The target is a Bacteroidota protein that contains a secretion system C-terminal sorting domain. Its binding site consists mainly of two stretches of β-strand and the loops that follow them, and the binder is a nanobody of 112 residues.

Target sequence: MLASLSSVYAQNQTNNSQGEKGTLPVMFDSVRANVKNDLVQIGWCNLTEREVKYYMIERSANGTDFTPIYQQPPSRNLDDKASYTYIDSRPATGPNFYRIKVAITNGRMITSRILRAEMDFSNTGFTLYPNPVTGDECIISLASEWKGKYTLEVVNSSGLRIQQVMLSNQGNGISQAISLPAGTRPGIYVVRIKGGEYTASQLLVKK

Starting nanobody sequence: EVQLVESGGGLVQAGGSLRLSCVASGITISPDSIAWYRQPPGNERDWVATIQREYPNYADSVKGRFTVSRDNAKNTLYLQMNSLEPEDTATYYCWDGRKAIWGQGTLVTVSS

All structures and outcomes described here are computed, and none has been checked by experiment. Residues are numbered sequentially along each chain, without an antibody numbering scheme.

The starting nanobody serves as the current lead until a design outranks it. Its CDR3 residues Trp95, Gly97 and Ala100 gather around target Gln71, while its framework residues Tyr37 and Trp102 rest against target Pro73. CDR1 and CDR2 reach target Tyr70, Ser89 and Leu39.

For alanine in place of Ser33, aspartate in place of Gln52 and asparagine in place of Gly97, the model expects binding to fall sharply. In the current lead, Ser33 lies against target Tyr70, Gln52 grazes the target strand from Thr85 to Ile87, and Gly97 shares a backbone hydrogen bond with target Gln71. The variant cannot be placed reliably on the target, so its new contacts are unknown. With all three CDRs altered, no single mutation can be blamed, and none is kept.

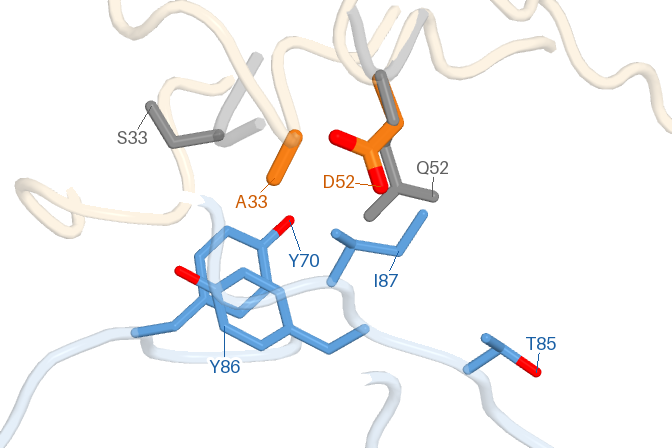
Aspartate in place of Gln52 and alanine in place of Ser33 are overlaid on the earlier pose, with old side chains gray, new ones orange, and target Tyr70, Thr85, Tyr86 and Ile87 blue. Dashes in these pictures mark polar contacts in a single prediction; the description keeps to bonds found in a majority of the models.

Here alanine in place of Asp32, proline in place of Gln52 and glutamine in place of Gly97 are examined. Predicted binding is greatly diminished by them. Binder Asp32 sits near the like charge of target Asp88 but also hydrogen bonds to target Ser89, and alanine can do neither through its side chain. Proline restricts the backbone, and glutamine adds bulk where there was none. Any of these might matter, but no dependable complex emerges to distinguish them. The starting design remains the current lead.

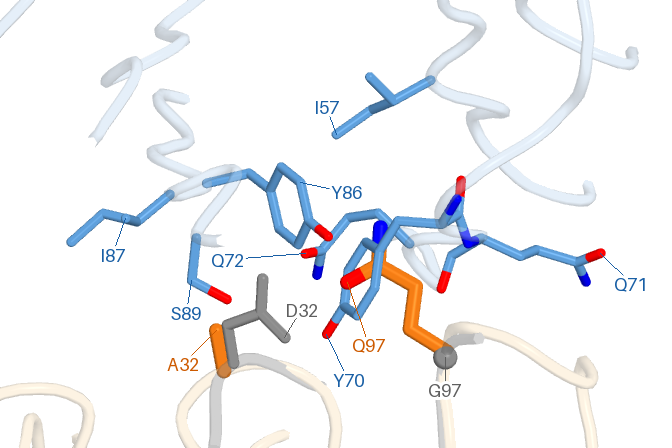
Glutamine in place of Gly97 and alanine in place of Asp32 are overlaid on the earlier pose near target Tyr70, Gln71 and Ser89.

Assuming the binder acquires isoleucine in place of Pro31, the complex is predicted to be more stable. The proline, in CDR1, only brushes target Ser89, whereas isoleucine lightly touches both Ser89 and Arg90. A branched hydrophobic side chain may cover this target loop a little better, or removing the proline ring may let CDR1 settle differently. Ile31 is carried forward.

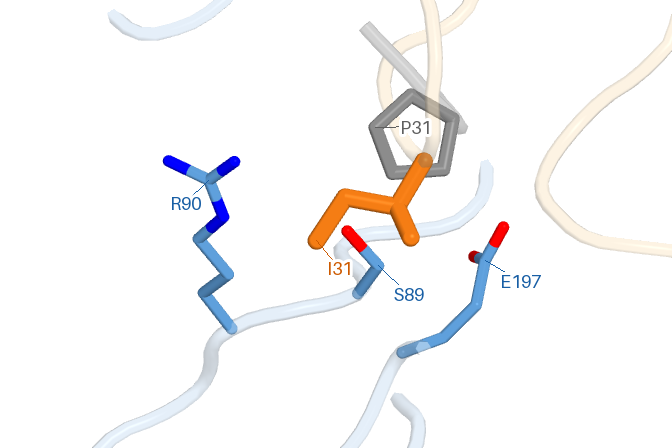
Isoleucine in place of Pro31 is shown near target Ser89 and Arg90, with the old binder overlaid on the new pose.

Relative to the current lead, aspartate in place of Thr28 and phenylalanine in place of Ile29 make the modelled interaction stronger. Neither CDR1 position holds a consistent contact with the target before or after the change. Binder Ser33 even loses a hydrogen bond to target Tyr70 and its packing against target Tyr86, so the contacts do not explain the gain. Both mutations join Ile31 in the current lead.

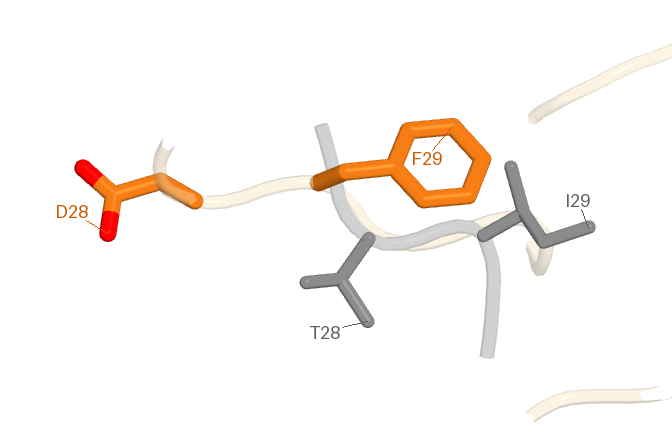
Aspartate in place of Thr28 and phenylalanine in place of Ile29 are shown with the old binder overlaid on the new pose and no target residue close enough to draw.

With phenylalanine in place of Asp32 and isoleucine in place of Gln52, the model predicts severely impaired binding. In the current lead, Asp32 hydrogen bonds to target Ser89 and now forms a salt bridge with target Arg90. Binder Gln52 lies across target Tyr86 and Ile87 and hydrogen bonds to the backbone of the latter. Nonpolar side chains cannot reproduce these polar interactions, which may be why the variant finds no convincing position on the target. Both mutations are dropped.

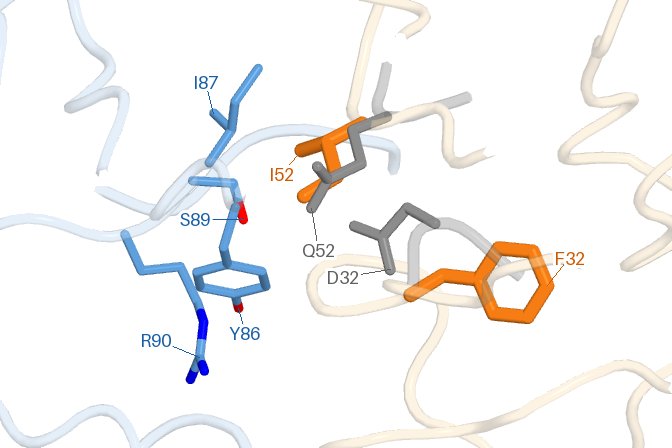
Isoleucine in place of Gln52 and phenylalanine in place of Asp32 appear with target Tyr86, Ile87, Ser89 and Arg90.

Predicted binding strength for the design with asparagine in place of Arg53, isoleucine in place of Tyr55 and leucine in place of Gly97 is far lower than for the current lead. Both CDR2 residues pack against target Leu39 beforehand, and Arg53 also touches target Ser89 and pairs with the charge of target Asp38. Shorter replacements might fail to reach these partners, while leucine might disturb the backbone bond to target Gln71. The variant's placement is too uncertain to tell, and the current lead stands.

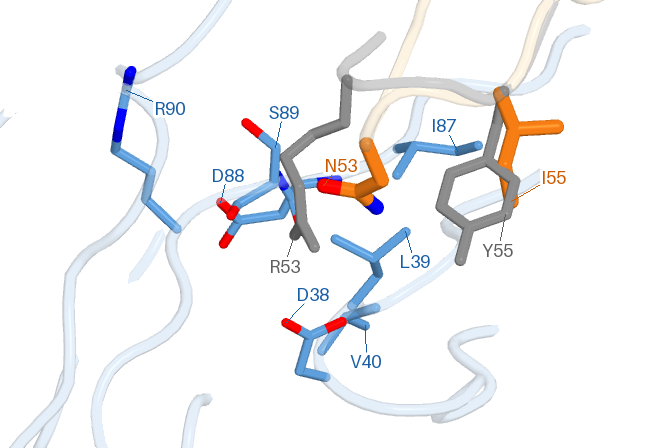
Asparagine in place of Arg53 and isoleucine in place of Tyr55 are overlaid on the earlier pose near target Asp38, Leu39, Ile87 and Ser89.

For tryptophan in place of Gly97, the model expects binding to fall steeply. No reliable complex is found, and this time one mutation is responsible. The hydrogen bond between binder Gly97 and target Gln71 requires the two backbones to approach closely. Glycine probably permits this because it has no side chain and adopts conformations that other residues resist. The same constraint could contribute to the earlier losses involving asparagine, glutamine and leucine here. Gly97 stays.

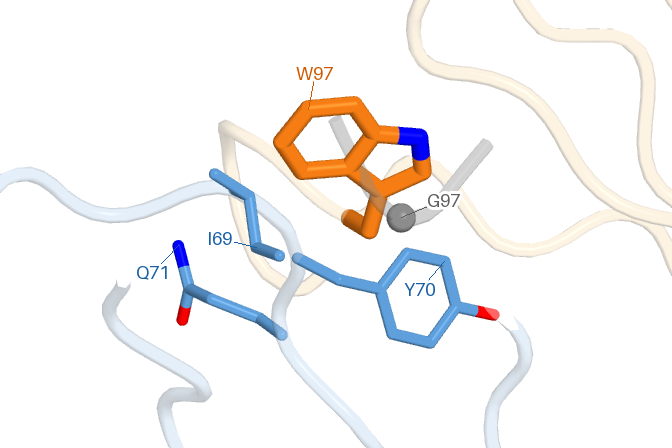
Tryptophan in place of Gly97 appears beside target Ile69, Tyr70 and Gln71.

Here proline in place of Gln52 is examined together with glutamine in place of Gly97. Computed binding is much diminished by the pair, and the variant has no well-defined pose. Proline lacks the amide side chain with which Gln52 can bond to the backbone of target Ile87, and glutamine at position 97 may crowd the approach to target Gln71. The pair is thus damaging even with binder Asp32 intact, and it is set aside.

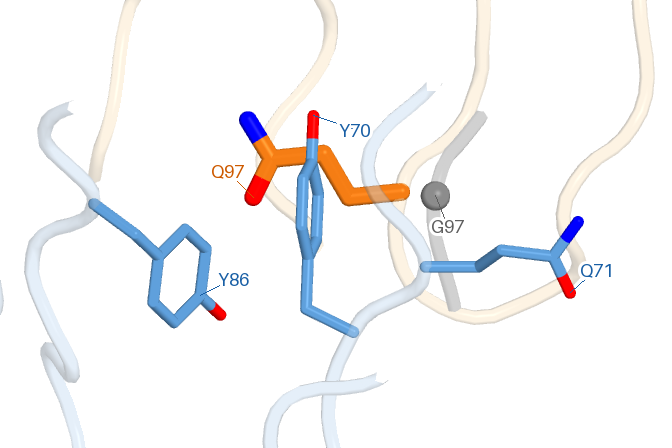
Glutamine in place of Gly97 is overlaid on the earlier pose beside target Tyr70, Gln71 and Tyr86.

Assuming the binder acquires phenylalanine in place of Asp32 and valine in place of Ala100, the complex is expected to be far less stable. Phenylalanine removes the charge that pairs with target Arg90, and valine widens a small side chain that rests on target Gln71. No trustworthy arrangement of the two proteins results. Both designs containing Phe32 fare badly, but each carries a second mutation, so its own share is unresolved. Neither change is retained.

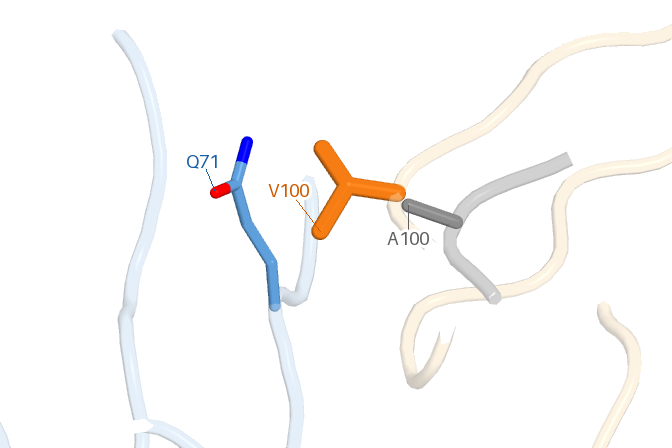
Valine in place of Ala100 is shown next to target Gln71.

Relative to the current lead, glutamate in place of Ser30, lysine in place of Arg53 and serine in place of Arg98 make the predicted interaction much stronger. Binder Arg98 lies close to target Arg90, and serine removes this meeting of positive charges while lightly touching target Ile69, Tyr70 and Tyr86. Lys53 gives up the salt bridge to target Asp38, keeps the contact with Leu39, and packs against Ile87 instead of Ser89. Glu30 has no persistent partner, whereas Ser30 grazed target Arg90.

The nanobody also shifts on the site. Its Asp28 takes over from Asp32 in the salt bridge to target Arg90, its Ile31 settles onto target Ser89, and its Ser33 regains the hydrogen bond to target Tyr70. In exchange, binder Tyr37 loses its bond to target Gln72, and binder Tyr55 leaves target Leu39. A better charge balance around Arg90 is a plausible explanation, although the three mutations cannot be credited separately. All three are carried forward.

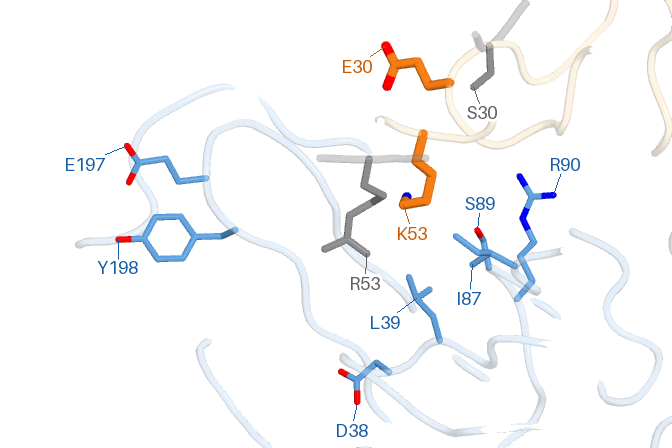
Lysine in place of Arg53 and glutamate in place of Ser30 appear with target Asp38, Leu39, Ile87, Ser89 and Arg90.

With histidine in place of Gln52 and tyrosine in place of Ile101, the model predicts strongly impaired binding and cannot settle on a pose. Binder Ile101 has no regular target contact, so suspicion falls on position 52, where a rigid ring may not reproduce glutamine's fit against target Tyr86 and Ile87. An indirect effect of tyrosine on CDR3 remains possible. The current lead is unchanged.

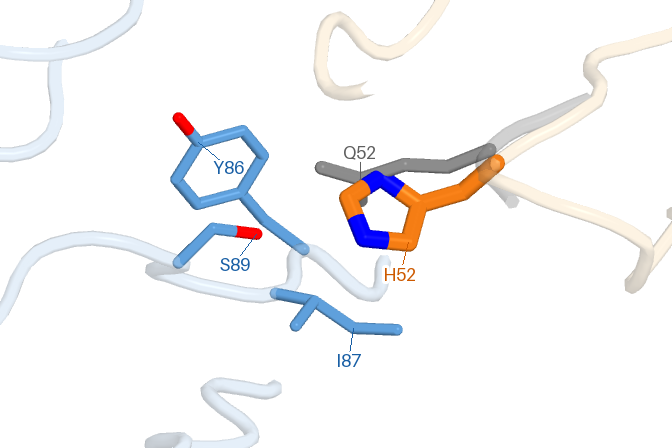
Histidine in place of Gln52 is overlaid on the earlier pose near target Tyr86, Ile87 and Ser89.

Modelled binding strength for the design with threonine in place of both Asp28 and Ile31, and arginine in place of Ser98, is far below that of the current lead. Thr28 loses the salt bridge to target Arg90, and Thr31 only skims Ser89 and Arg90. Arg98 restores a positive charge and makes just faint contact with target Ile69 and Tyr70. As the pose shifts, binder Tyr37 recovers its bond to target Gln72, but binder Lys53 and Trp95 lose their packing against target Ile87 and Gln72, respectively. A looser hold on the Arg90 loop probably contributes, and the design is discarded.

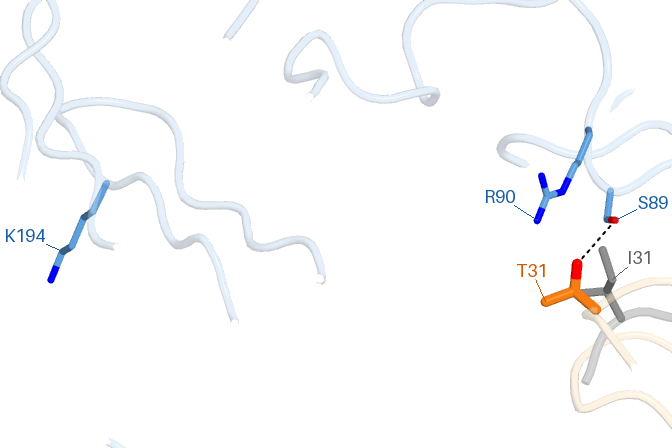
Threonine in place of Ile31 is shown with target Ser89, Arg90 and Lys194.

For histidine in place of Ala100, the model expects binding to fall substantially. Histidine still lies against target Gln71, but the nanobody moves. Its Ser98 gains a hydrogen bond to target Tyr86, while its Trp95 loses contact with target Gln72. The larger ring appears to fit only at a cost to the surrounding interface, so alanine is kept.

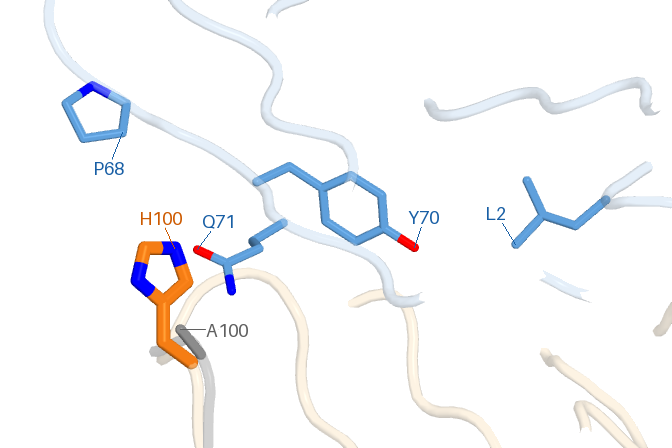
Histidine in place of Ala100 appears near target Pro68, Tyr70 and Gln71.

Here valine in place of Ser33, tyrosine in place of Trp95 and leucine in place of Gly97 are examined. Predicted binding is heavily diminished by them, and no credible pose remains. Valine lacks the hydroxyl that can bond to target Tyr70. Binder Trp95 spans target Gln71, Gln72 and Pro73 and bonds to the Gln71 backbone, a combination that the smaller tyrosine ring may not match. Replacing Gly97 might suffice to explain the loss, however. None of the three is adopted.

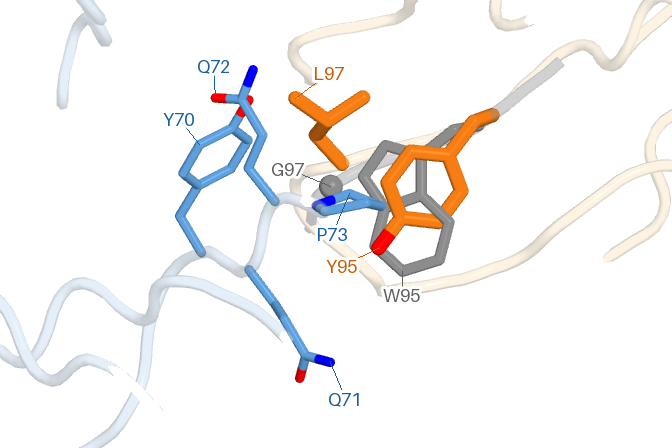
Tyrosine in place of Trp95 and leucine in place of Gly97 are overlaid on the earlier pose along target Tyr70, Gln71, Gln72 and Pro73.

Assuming the binder acquires histidine in place of Ile31, the complex is predicted to be much less stable. Isoleucine's packing against target Ser89 gives way to a backbone hydrogen bond with that residue and contact with target Arg90. Binder Gln52 gains a bond to the backbone of target Thr85, but binder Ser33 loses its bond to target Tyr70, and binder Lys53 moves from target Ile87 to Ser89. The new contacts apparently do not repay those they displace. Ile31 remains.

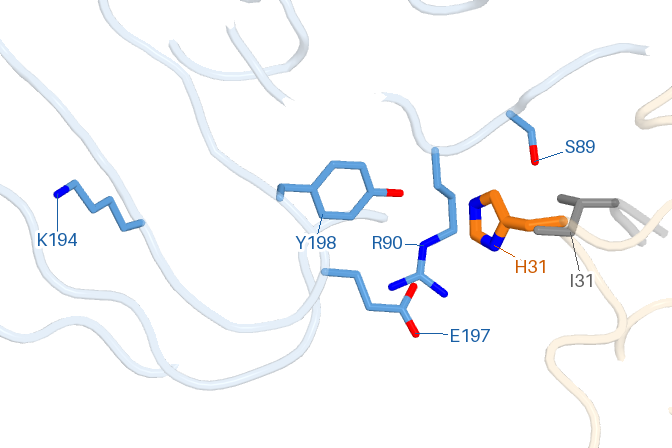
Histidine in place of Ile31 is shown with target Ser89, Arg90, Lys194, Glu197 and Tyr198.

Relative to the current lead, methionine in place of Ser98, glycine in place of Ala100 and asparagine in place of Ile101 make the computed interaction far weaker. Methionine grazes the same target residues as serine, and position 101 still has no lasting contact. The visible difference is that Gly100, lacking a methyl group, scarcely reaches target Gln71. Lost packing and a more flexible CDR3 may both contribute, though the contacts hardly account for so large a drop. These mutations are not kept.

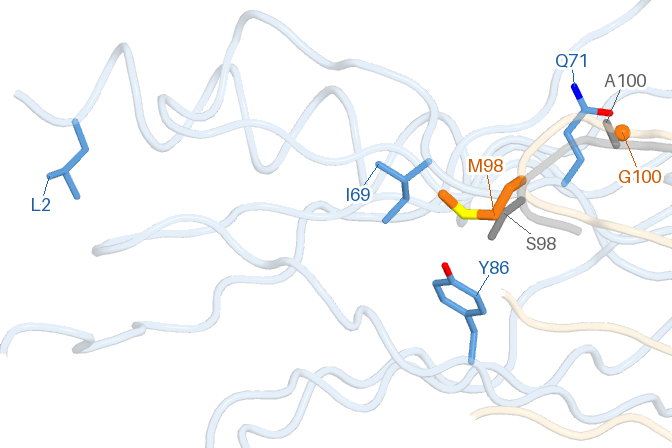
Methionine in place of Ser98 and glycine in place of Ala100 appear with target Ile69, Gln71 and Tyr86.

The best design overall carries six mutations, giving Asp28, Phe29, Glu30, Ile31, Lys53 and Ser98. It is predicted to bind far better than the starting nanobody, and its interface is modelled with confidence.

Final nanobody sequence: EVQLVESGGGLVQAGGSLRLSCVASGIDFEIDSIAWYRQPPGNERDWVATIQKEYPNYADSVKGRFTVSRDNAKNTLYLQMNSLEPEDTATYYCWDGSKAIWGQGTLVTVSS

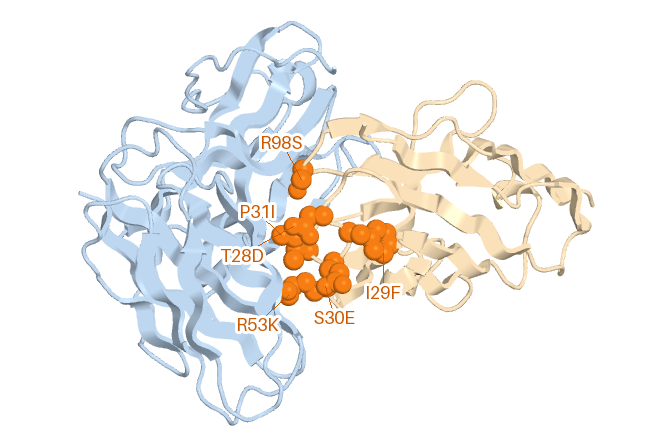
The whole final complex is shown with the target pale blue, the binder pale orange, and the side chains that differ from the start as orange spheres.

The predictions favor a binder that fits closely along the target from Tyr70 to Ser75. Binder Gly97 and Trp47 make backbone hydrogen bonds to target Gln71 and Ser75, respectively, while the binder's aromatic Tyr37, Trp95 and Trp102 surround target Pro73. Small binder side chains complete the fit, with Ser33 bonding to target Tyr70 and Ala100 resting on target Gln71.

Across the rest of the site, they favor glutamine at binder position 52, bonded to the backbone of target Ile87, with binder Lys53 and Tyr55 packed against that same residue. The target loop bearing Ser89 and Arg90 appears to suit isoleucine at position 31, an acidic CDR1 partner such as Asp28, and a small neutral residue at position 98.

The clearest changes to avoid, each unfavorable alone in the predictions, are tryptophan at binder position 97 and histidine at position 31 or 100. Other replacements of Gly97 or Ala100, replacement of Gln52, phenylalanine at position 32 and arginine at position 98 also look unfavorable, although that evidence comes only from combined mutations.